# Designing an antibody against a Salinivibrio transcriptional regulator

One lysine stands out on this mostly helical site: the starting antibody meets it with a glutamate from each chain and a phenylalanine alongside. The target is a transcriptional regulator from Salinivibrio, possibly a single domain of it, and the binder is an antibody Fv.

Target: MNNSLNADEMRAELAADAFVAYVRLLSLHSSDKAQAIKEIAGCTGKSEVTVRGWQKRGVQGRDNAVVMCQFAQLRGFYFGIHMLMPTEKVVARYIDIERARLGYAA

Starting antibody: VH: EVQLVESGGGLVQPGGSLRLSCAASGFTLSKREIHWVRQAPGKGLEWVASINGREDKTSYADSVKGRFTISADTSKNTAYLQMNSLRAEDTAVYYCARTGVASGFFINGMDYWGQGTLVTVSS VL: DIQMTQSPSSLSASVGDRVTITCRASQSIGDDLAWYQQKPGKAPKLLIYSASSLQSGVPSRFSGSRSGTDFTLTISSLQPEDFATYYCQQEYDDSPTVTFGQGTKVEIK

Predicted starting complex, target first:
């Protein structure tokens, strides 16, 4: 059924999931998800529209990811830049993990 | 090798029900946002519903809310559109489509579409 | 609720013409706009994503641009295979709805 371990698709999944996880964690340190989105918009200087779009696409731009990692630290949780913006090495590692989990025989 | 194949269309009377299927191959359906988009004969495209398994979210156009339900079965790599209380204005070709990926990011466009399945609601 | 106003509804043009089609969003959507081509009896084909990025396999005569809430699809030199209907589409994450423009039919003059 799933015979595609495409690096572009894996990177897209990881980046989107990481931003959603970041919002979830930040919402525990704020009143709700809507407030967390406002805080991210505030710290990055981006519009809320742009920030809401990152829930589907992952954070755009390394500068924004750096600011978010710093903001997380100020709010009492850790988020690494390689989590928000997966590197080729990170993506390759997750592809290897997925192959092992599926019992890849190919 | 990416394919989406709709099925389950047909003729149904007003007030009736119909379930459409969207069978996916060449990718893992539950890792993508899947959309149903319909097109009445001679008319434009109208979005109907979406399912995003990554966020455990569904959304619906106002015109179908409360009558249609989008769902997915990960074991069958298939999305569904359950259509209840059908009306004449629901007559259309129904397409399923997926959110695309470019350069390692999900994009705001639908990169692959099925061929469509015709639903006719008529007495 | 975001409305997409697409214009014109139809146009006639000759092979070689420069063709422009516009969509206006009722509020800011950033670059979250896609353009599609549809030929009779076929599913839509993605041309442009993120307002200006060309989808793989799409000829370079197609381009997209944004000015504020106004979006433009341009065909720099119309070809016989470009006679089709074109749609813009947005997806707004805060109100997770998808909206298409009403379409623009490009016909041979």
């Amino acid at each position: 059924m799933n015979n595609s371990l495409n690096a572009d698709e894996m990177r897209a999944e990881l980046a989107a999931d990481a931003f959603v996880a970041y919002v979830r964690l930040l919402s525990l340190h704020s009143s709700d998800k809507a407030q967390a989105i406002k805080e991210i918009a505030g710290c990055t200087g981006k519009s809320e529209v742009t920030v809401r779009g990152w829930q589907k696409r992952g954070v755009q731009g390394r500068d924004n990811a750096v600011v978010m990692c710093q903001f997380a630290q100020l709010r009492g949780f850790y988020f690494g830049i390689h989590m928000l913006m997966p590197t080729e090495k990170v993506v390759a590692r997750y592809i290897d993990i997925e192959r092992a989990r599926l019992g890849y025989a190919a | 090798e990416v394919q989406l194949v709709e099925s389950g269309g047909g003729l149904v009377q007003p007030g009736g029900s119909l379930r459409l299927s969207c069978a996916a191959s060449g990718f893992t359906l539950s890792k993508r946002e899947i959309h149903w988009v319909r097109q009445a004969p001679g008319k434009g495209l109208e979005w109907v519903a979406s399912i995003n398994g990554r966020e455990d979210k569904t959304s619906y156009a106002d015109s179908v809310k409360g009558r249609f339900t989008i769902s997915a079965d990960t074991s069958k790599n298939t999305a569904y559109l359950q259509m209840n209380s059908l009306r004449a204005e629901d007559t259309a070709v129904y397409y399923c489509a997926r959110t695309g990926v470019a350069s390692g990011f999900f994009i705001n466009g639908m990169d692959y579409w099925g061929q469509g399945t015709l639903v006719t609601v008529s007495s | 609720d975001i409305q997409m106003t697409q214009s014109p509804s139809s146009l006639s043009a000759s092979v070689g013409d420069r063709v422009t089609i516009t969509c206006r969003a009722s509020q800011s959507i950033g670059d979250d706009l896609a353009w599609y081509q549809q030929k009779p009896g076929k599913a839509p084909k993605l041309l442009i994503y993120s307002a200006s990025s060309l989808q793989s396999g799409v000829p370079s005569r197609f381009s997209g641009s944004r000015s504020g809430t106004d979006f433009t699809l341009t065909i720099s030199s119309l070809q016989p295979e470009d006679f089709a209907t074109y749609y813009c589409q947005q997806e707004y994450d805060d109100s997770p709805t998808v909206t298409f423009g009403q379409g623009t039919k490009v016909e041979i003059k």

Every structure and every change in binding described here is computed, not measured. Numbering runs sequentially along each chain.

The lysine is target K56, and its partners are heavy E33, light E91 and heavy F106. Nearby, basic heavy-chain residues pair with target E9, E13 and D17, while light-chain aspartates pair with target R52 and R57. Each design is compared with the template, the best design up to that point.

## Heavy G26V with light D32E/E91D

Predicted affinity is much lower. In the template, heavy G26 grazes target N3 and S4, light D32 pairs with target R57, and light E91 with target K56. The light edits keep their charges but alter their reach, which may strain those salt bridges. The variant cannot be placed reliably, and no edit can be singled out.

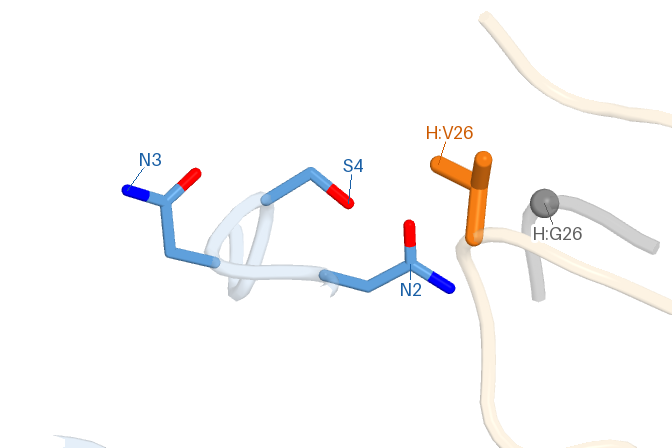
Heavy G26V near target N2, N3 and S4, with the old side chain gray, the new one orange and target residues blue. Here and below, any dashes link polar atoms that lie close in one sampled model; some don't hold up in repeat predictions, and the text doesn't count them.

## Heavy G104V

This edit alone gives a far lower predicted affinity. Heavy G104, in CDR-H3, hydrogen-bonds backbone to backbone with target A12. The valine's pose is uncertain, but so close an approach probably leaves no room for a branched side chain.

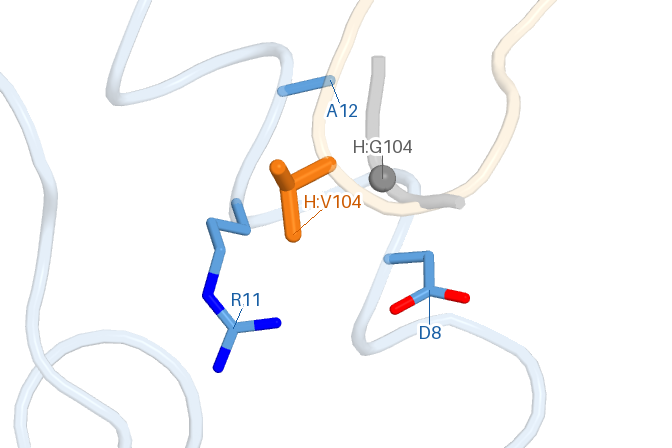
Heavy G104V beside target D8, R11 and A12.

## Heavy F105T

Predicted affinity is about the same. The phenylalanine rests against target Q60, whereas the threonine hydrogen-bonds to the backbone of target R57. Elsewhere, heavy K31 switches from target E13 to D17, and heavy T28 gains a hydrogen bond to target E98. The ring appears dispensable.

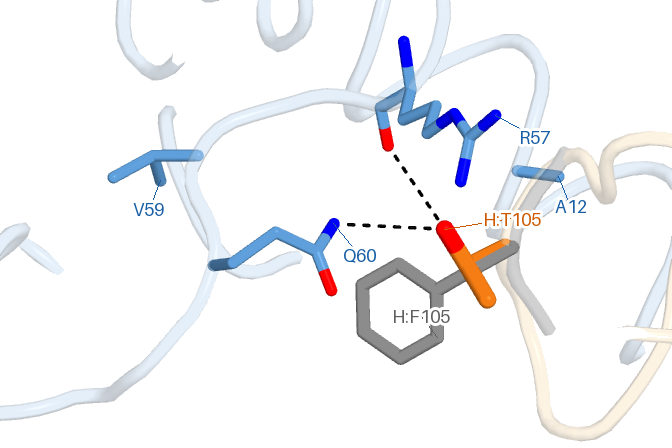
Heavy F105T with target A12, R57, V59 and Q60.

## Heavy K57R

With heavy K57R, predicted affinity is lower. The lysine, in CDR-H2, has no lasting contact with the target, and the arginine variant has no dependable pose. The contacts do not explain the loss.

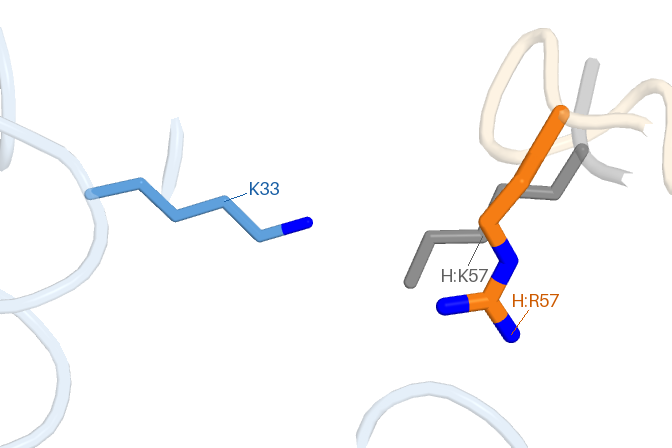
Heavy K57R and target K33.

## Heavy F105W

The tryptophan leaves predicted affinity essentially unchanged. It lies against target A15, G58 and M85 instead of Q60. There seems to be room for a larger ring, but no reward for it.

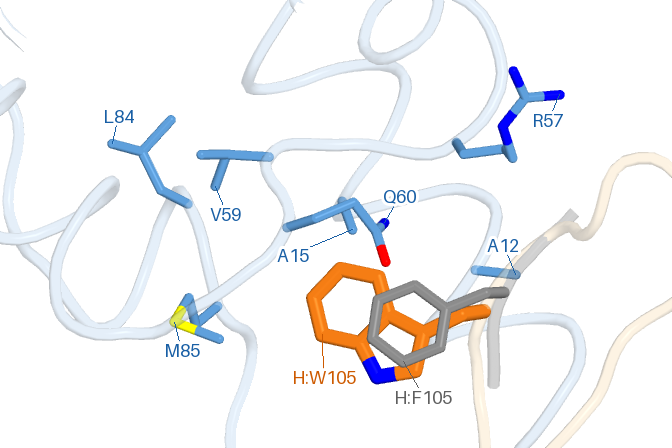
Heavy F105W among target A12, A15, R57, V59, Q60, L84 and M85.

## Heavy T28L/F105T with light E91Y

Together these edits lower predicted affinity, and the pose becomes uncertain. Leucine cannot make the side-chain hydrogen bond from heavy T28 to target N2, and tyrosine lacks the charge that pairs light E91 with target K56. Since heavy F105T is neutral alone, suspicion falls on the other two.

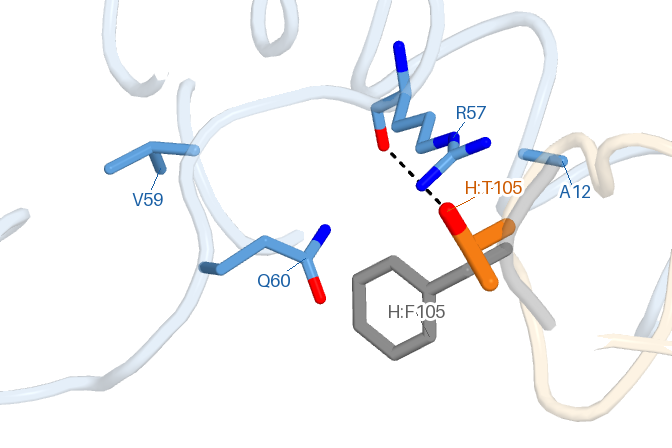
Heavy F105T, one of this design's edits, with target A12, R57, V59 and Q60.

## Heavy E33L/F106L with light D93Y

Here predicted affinity falls sharply. In the template, heavy E33 pairs with target K56, heavy F106 nestles among target A12, E13, A16, K56 and R57, and light D93 lies against target R52. Losing acids near basic residues and shrinking a central ring could each be costly. With no trustworthy pose, their shares remain unknown.

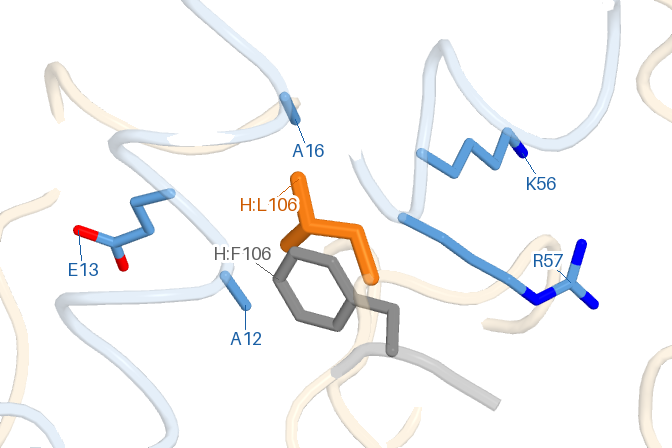
Heavy F106L among target A12, E13, A16, K56 and R57.

## Heavy F105E

Predicted affinity is higher, and this design becomes the template. The glutamate gives up the ring's packing against target Q60 and only brushes that residue and target R11, A12 and R57. Meanwhile, the heavy G104 backbone gains a hydrogen bond to target R11, heavy E55 settles against target Q55, and heavy K31 moves from target E13 to D17.

Threonine and tryptophan make no difference here, so charge is a plausible cause. An acid may suit the neighboring arginines even without a salt bridge.

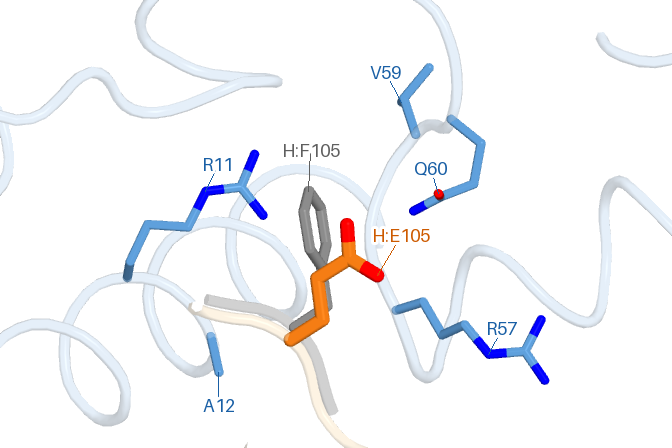
Heavy F105E with target R11, A12, R57, V59 and Q60.

## Heavy R54H/V101Y

This pair has a much lower predicted affinity. Heavy R54 lies along target A16, D17 and V20 and forms a salt bridge with D17, while heavy V101 fits against target D8, E9 and A12. Histidine is shorter than arginine and mostly uncharged, and tyrosine may be too bulky for the valine's place. The pose is unresolved, and either edit could be responsible.

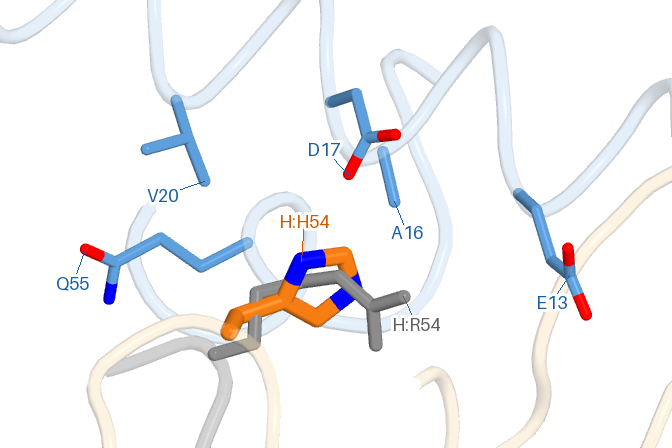
Heavy R54H with target E13, A16, D17, V20 and Q55.

## Heavy N108L

Leucine at heavy 108 lowers predicted affinity. The asparagine lightly touches target K56 and R57, whereas the leucine keeps no consistent contact. A polar amide probably suits these charged neighbors better than a hydrocarbon does.

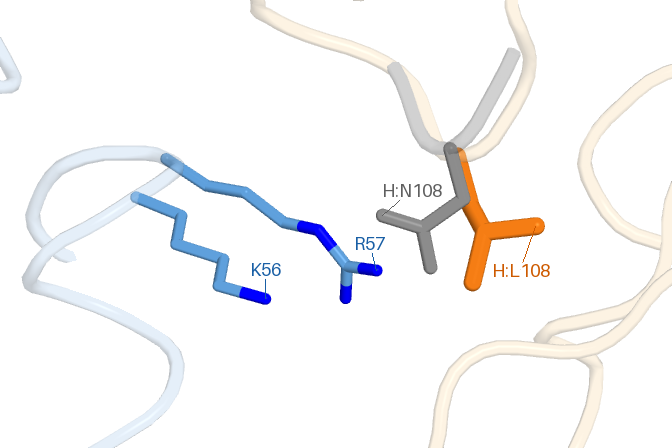
Heavy N108L near target K56 and R57.

## Heavy R54S/G104W

Predicted affinity is far lower, with no reliable pose. Serine cannot replace the packing of heavy R54 or its salt bridge to target D17. Tryptophan adds bulk where the heavy G104 backbone hydrogen-bonds to target D8, R11 and A12. Crowding would fit the valine result, although the two edits are not separated here.

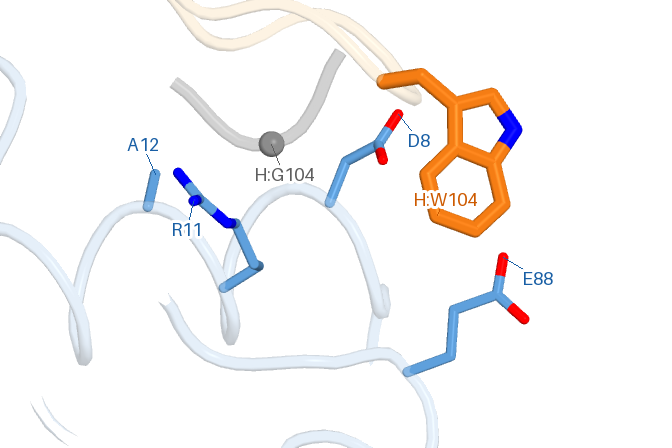
Heavy G104W, laid onto the earlier design's pose, with target D8, R11, A12 and E88.

## Heavy L29I with light G30R

These edits give a much higher predicted affinity, and both enter the template. Heavy 29 has no sustained target contact as either leucine or isoleucine. Light G30 has none either, but the arginine reaches from CDR-L1 to hydrogen-bond with target S47 and T50 and lie against V49. Its long stem and hydrogen-donating tip suit a hydrophobic residue flanked by hydroxyls. It is the likelier source of the gain, though it is not tested alone.

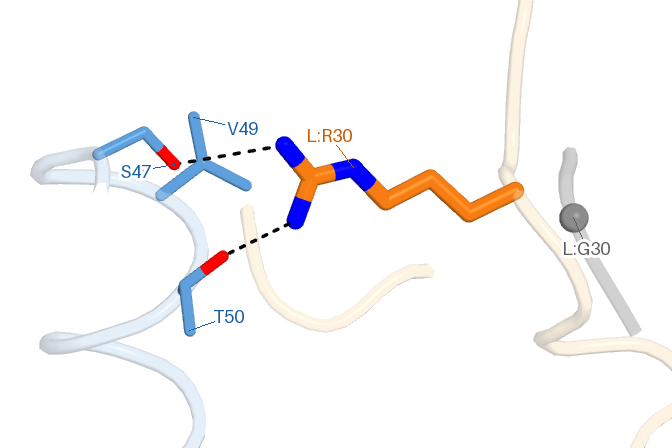
Light G30R with target S47, V49 and T50.

## Heavy E105W with light R30G/E91D

Predicted affinity drops steeply. Heavy E105, which in this template hydrogen-bonds to target Q60, gives way to a ring against target R11 and M85. Light G30 loses the arginine's contacts. Light D91 keeps the salt bridge to target K56, but heavy I107 and N108 lose their hydrogen bonds to that lysine. Heavy F106 gains packing against target R57, evidently too little to offset the combined losses.

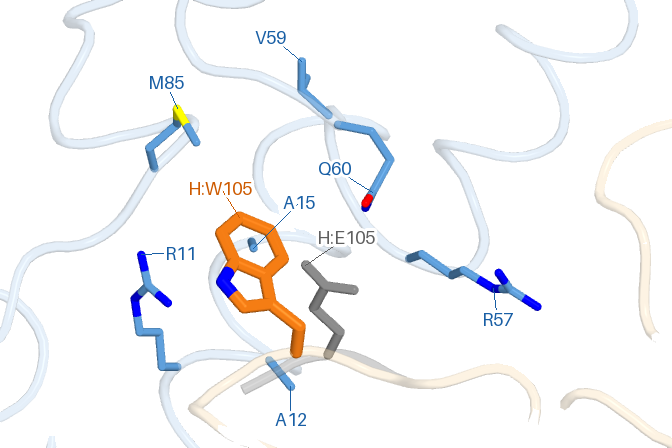
Heavy E105W among target R11, A12, A15, R57, V59, Q60 and M85.

## Heavy N52D/E55I with light R30G

The result is a much lower predicted affinity. Heavy 52 has no stable target contact before or after, and heavy 55 shifts from target Q55 to V20. Heavy R54 gains a hydrogen bond to the target Q55 backbone but loses its packing against target A16 and its salt bridge to D17. Removing light R30 again forfeits the contacts with target S47, V49 and T50, which supports its importance without proving it.

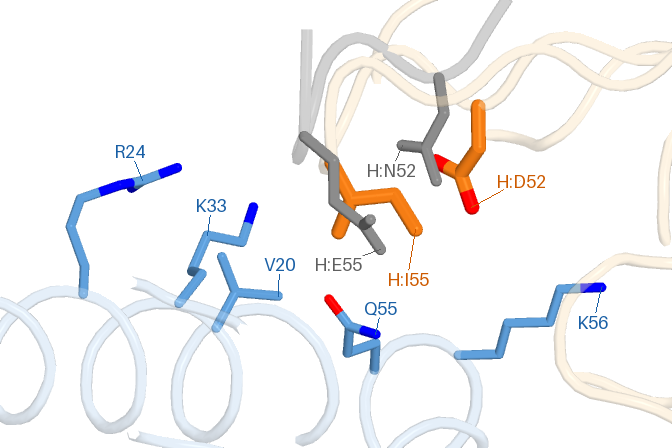
Heavy E55I and N52D with target V20, R24, K33, Q55 and K56.

## Heavy F27Y/E55I with light V98L

Predicted affinity is higher, and all three edits are kept. Heavy 27 and light 98 have no persistent target contact in either form. Heavy I55 again leaves target Q55 for V20, a natural hydrophobic partner, and this time heavy R54 keeps its bridge to target D17. Heavy R32 and R54 gain salt bridges to target E13, while heavy K31 and R32 lose packing against target E13 and E9, respectively. The isoleucine may help, but it also appears in the preceding design and is never isolated.

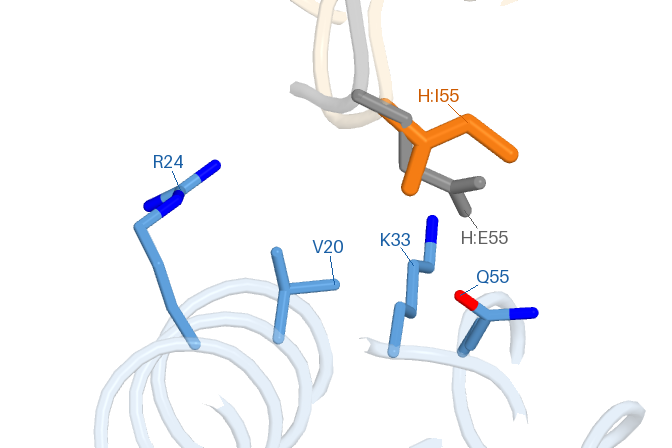
Heavy E55I with target V20, R24, K33 and Q55.

## What the target wants from a binder

The best design overall is this last one, carrying heavy F27Y/L29I/E55I/F105E and light G30R/V98L. Its predicted affinity is much higher than that of the starting antibody, and its interface is modelled with confidence.

Final antibody: VH: EVQLVESGGGLVQPGGSLRLSCAASGYTISKREIHWVRQAPGKGLEWVASINGRIDKTSYADSVKGRFTISADTSKNTAYLQMNSLRAEDTAVYYCARTGVASGEFINGMDYWGQGTLVTVSS VL: DIQMTQSPSSLSASVGDRVTITCRASQSIRDDLAWYQQKPGKAPKLLIYSASSLQSGVPSRFSGSRSGTDFTLTISSLQPEDFATYYCQQEYDDSPTLTFGQGTKVEIK

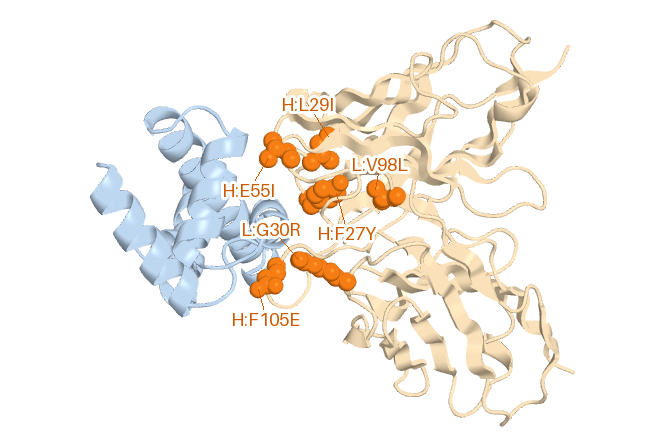
The final complex, with the target pale blue, the binder pale orange and side chains that differ from the start as orange spheres.

The predictions favor matching charges across the site. Target E9, E13 and D17 take basic side chains, supplied by heavy K31, R32, R54 and R98. Target K56 takes the acids heavy E33 and light E91, plus hydrogen bonds from heavy N108 and the heavy I107 backbone. Target R57 and R52 pair with light D93 and D94.

In CDR-H3, the predictions favor glycine at heavy 104, glutamate at 105 and a polar residue at 108, each supported by a single edit. Evidence from combined edits also points to a compact heavy V101, an aromatic heavy F106, light R30 reaching target S47, V49 and T50, and, more tentatively, heavy I55 against target V20.

They argue against bulk at heavy 104, leucine at heavy 108 and arginine at heavy 57. Designs that shorten heavy R54, remove light R30 or strip an acid from target K56 also have lower predicted affinity, though always in company with other edits.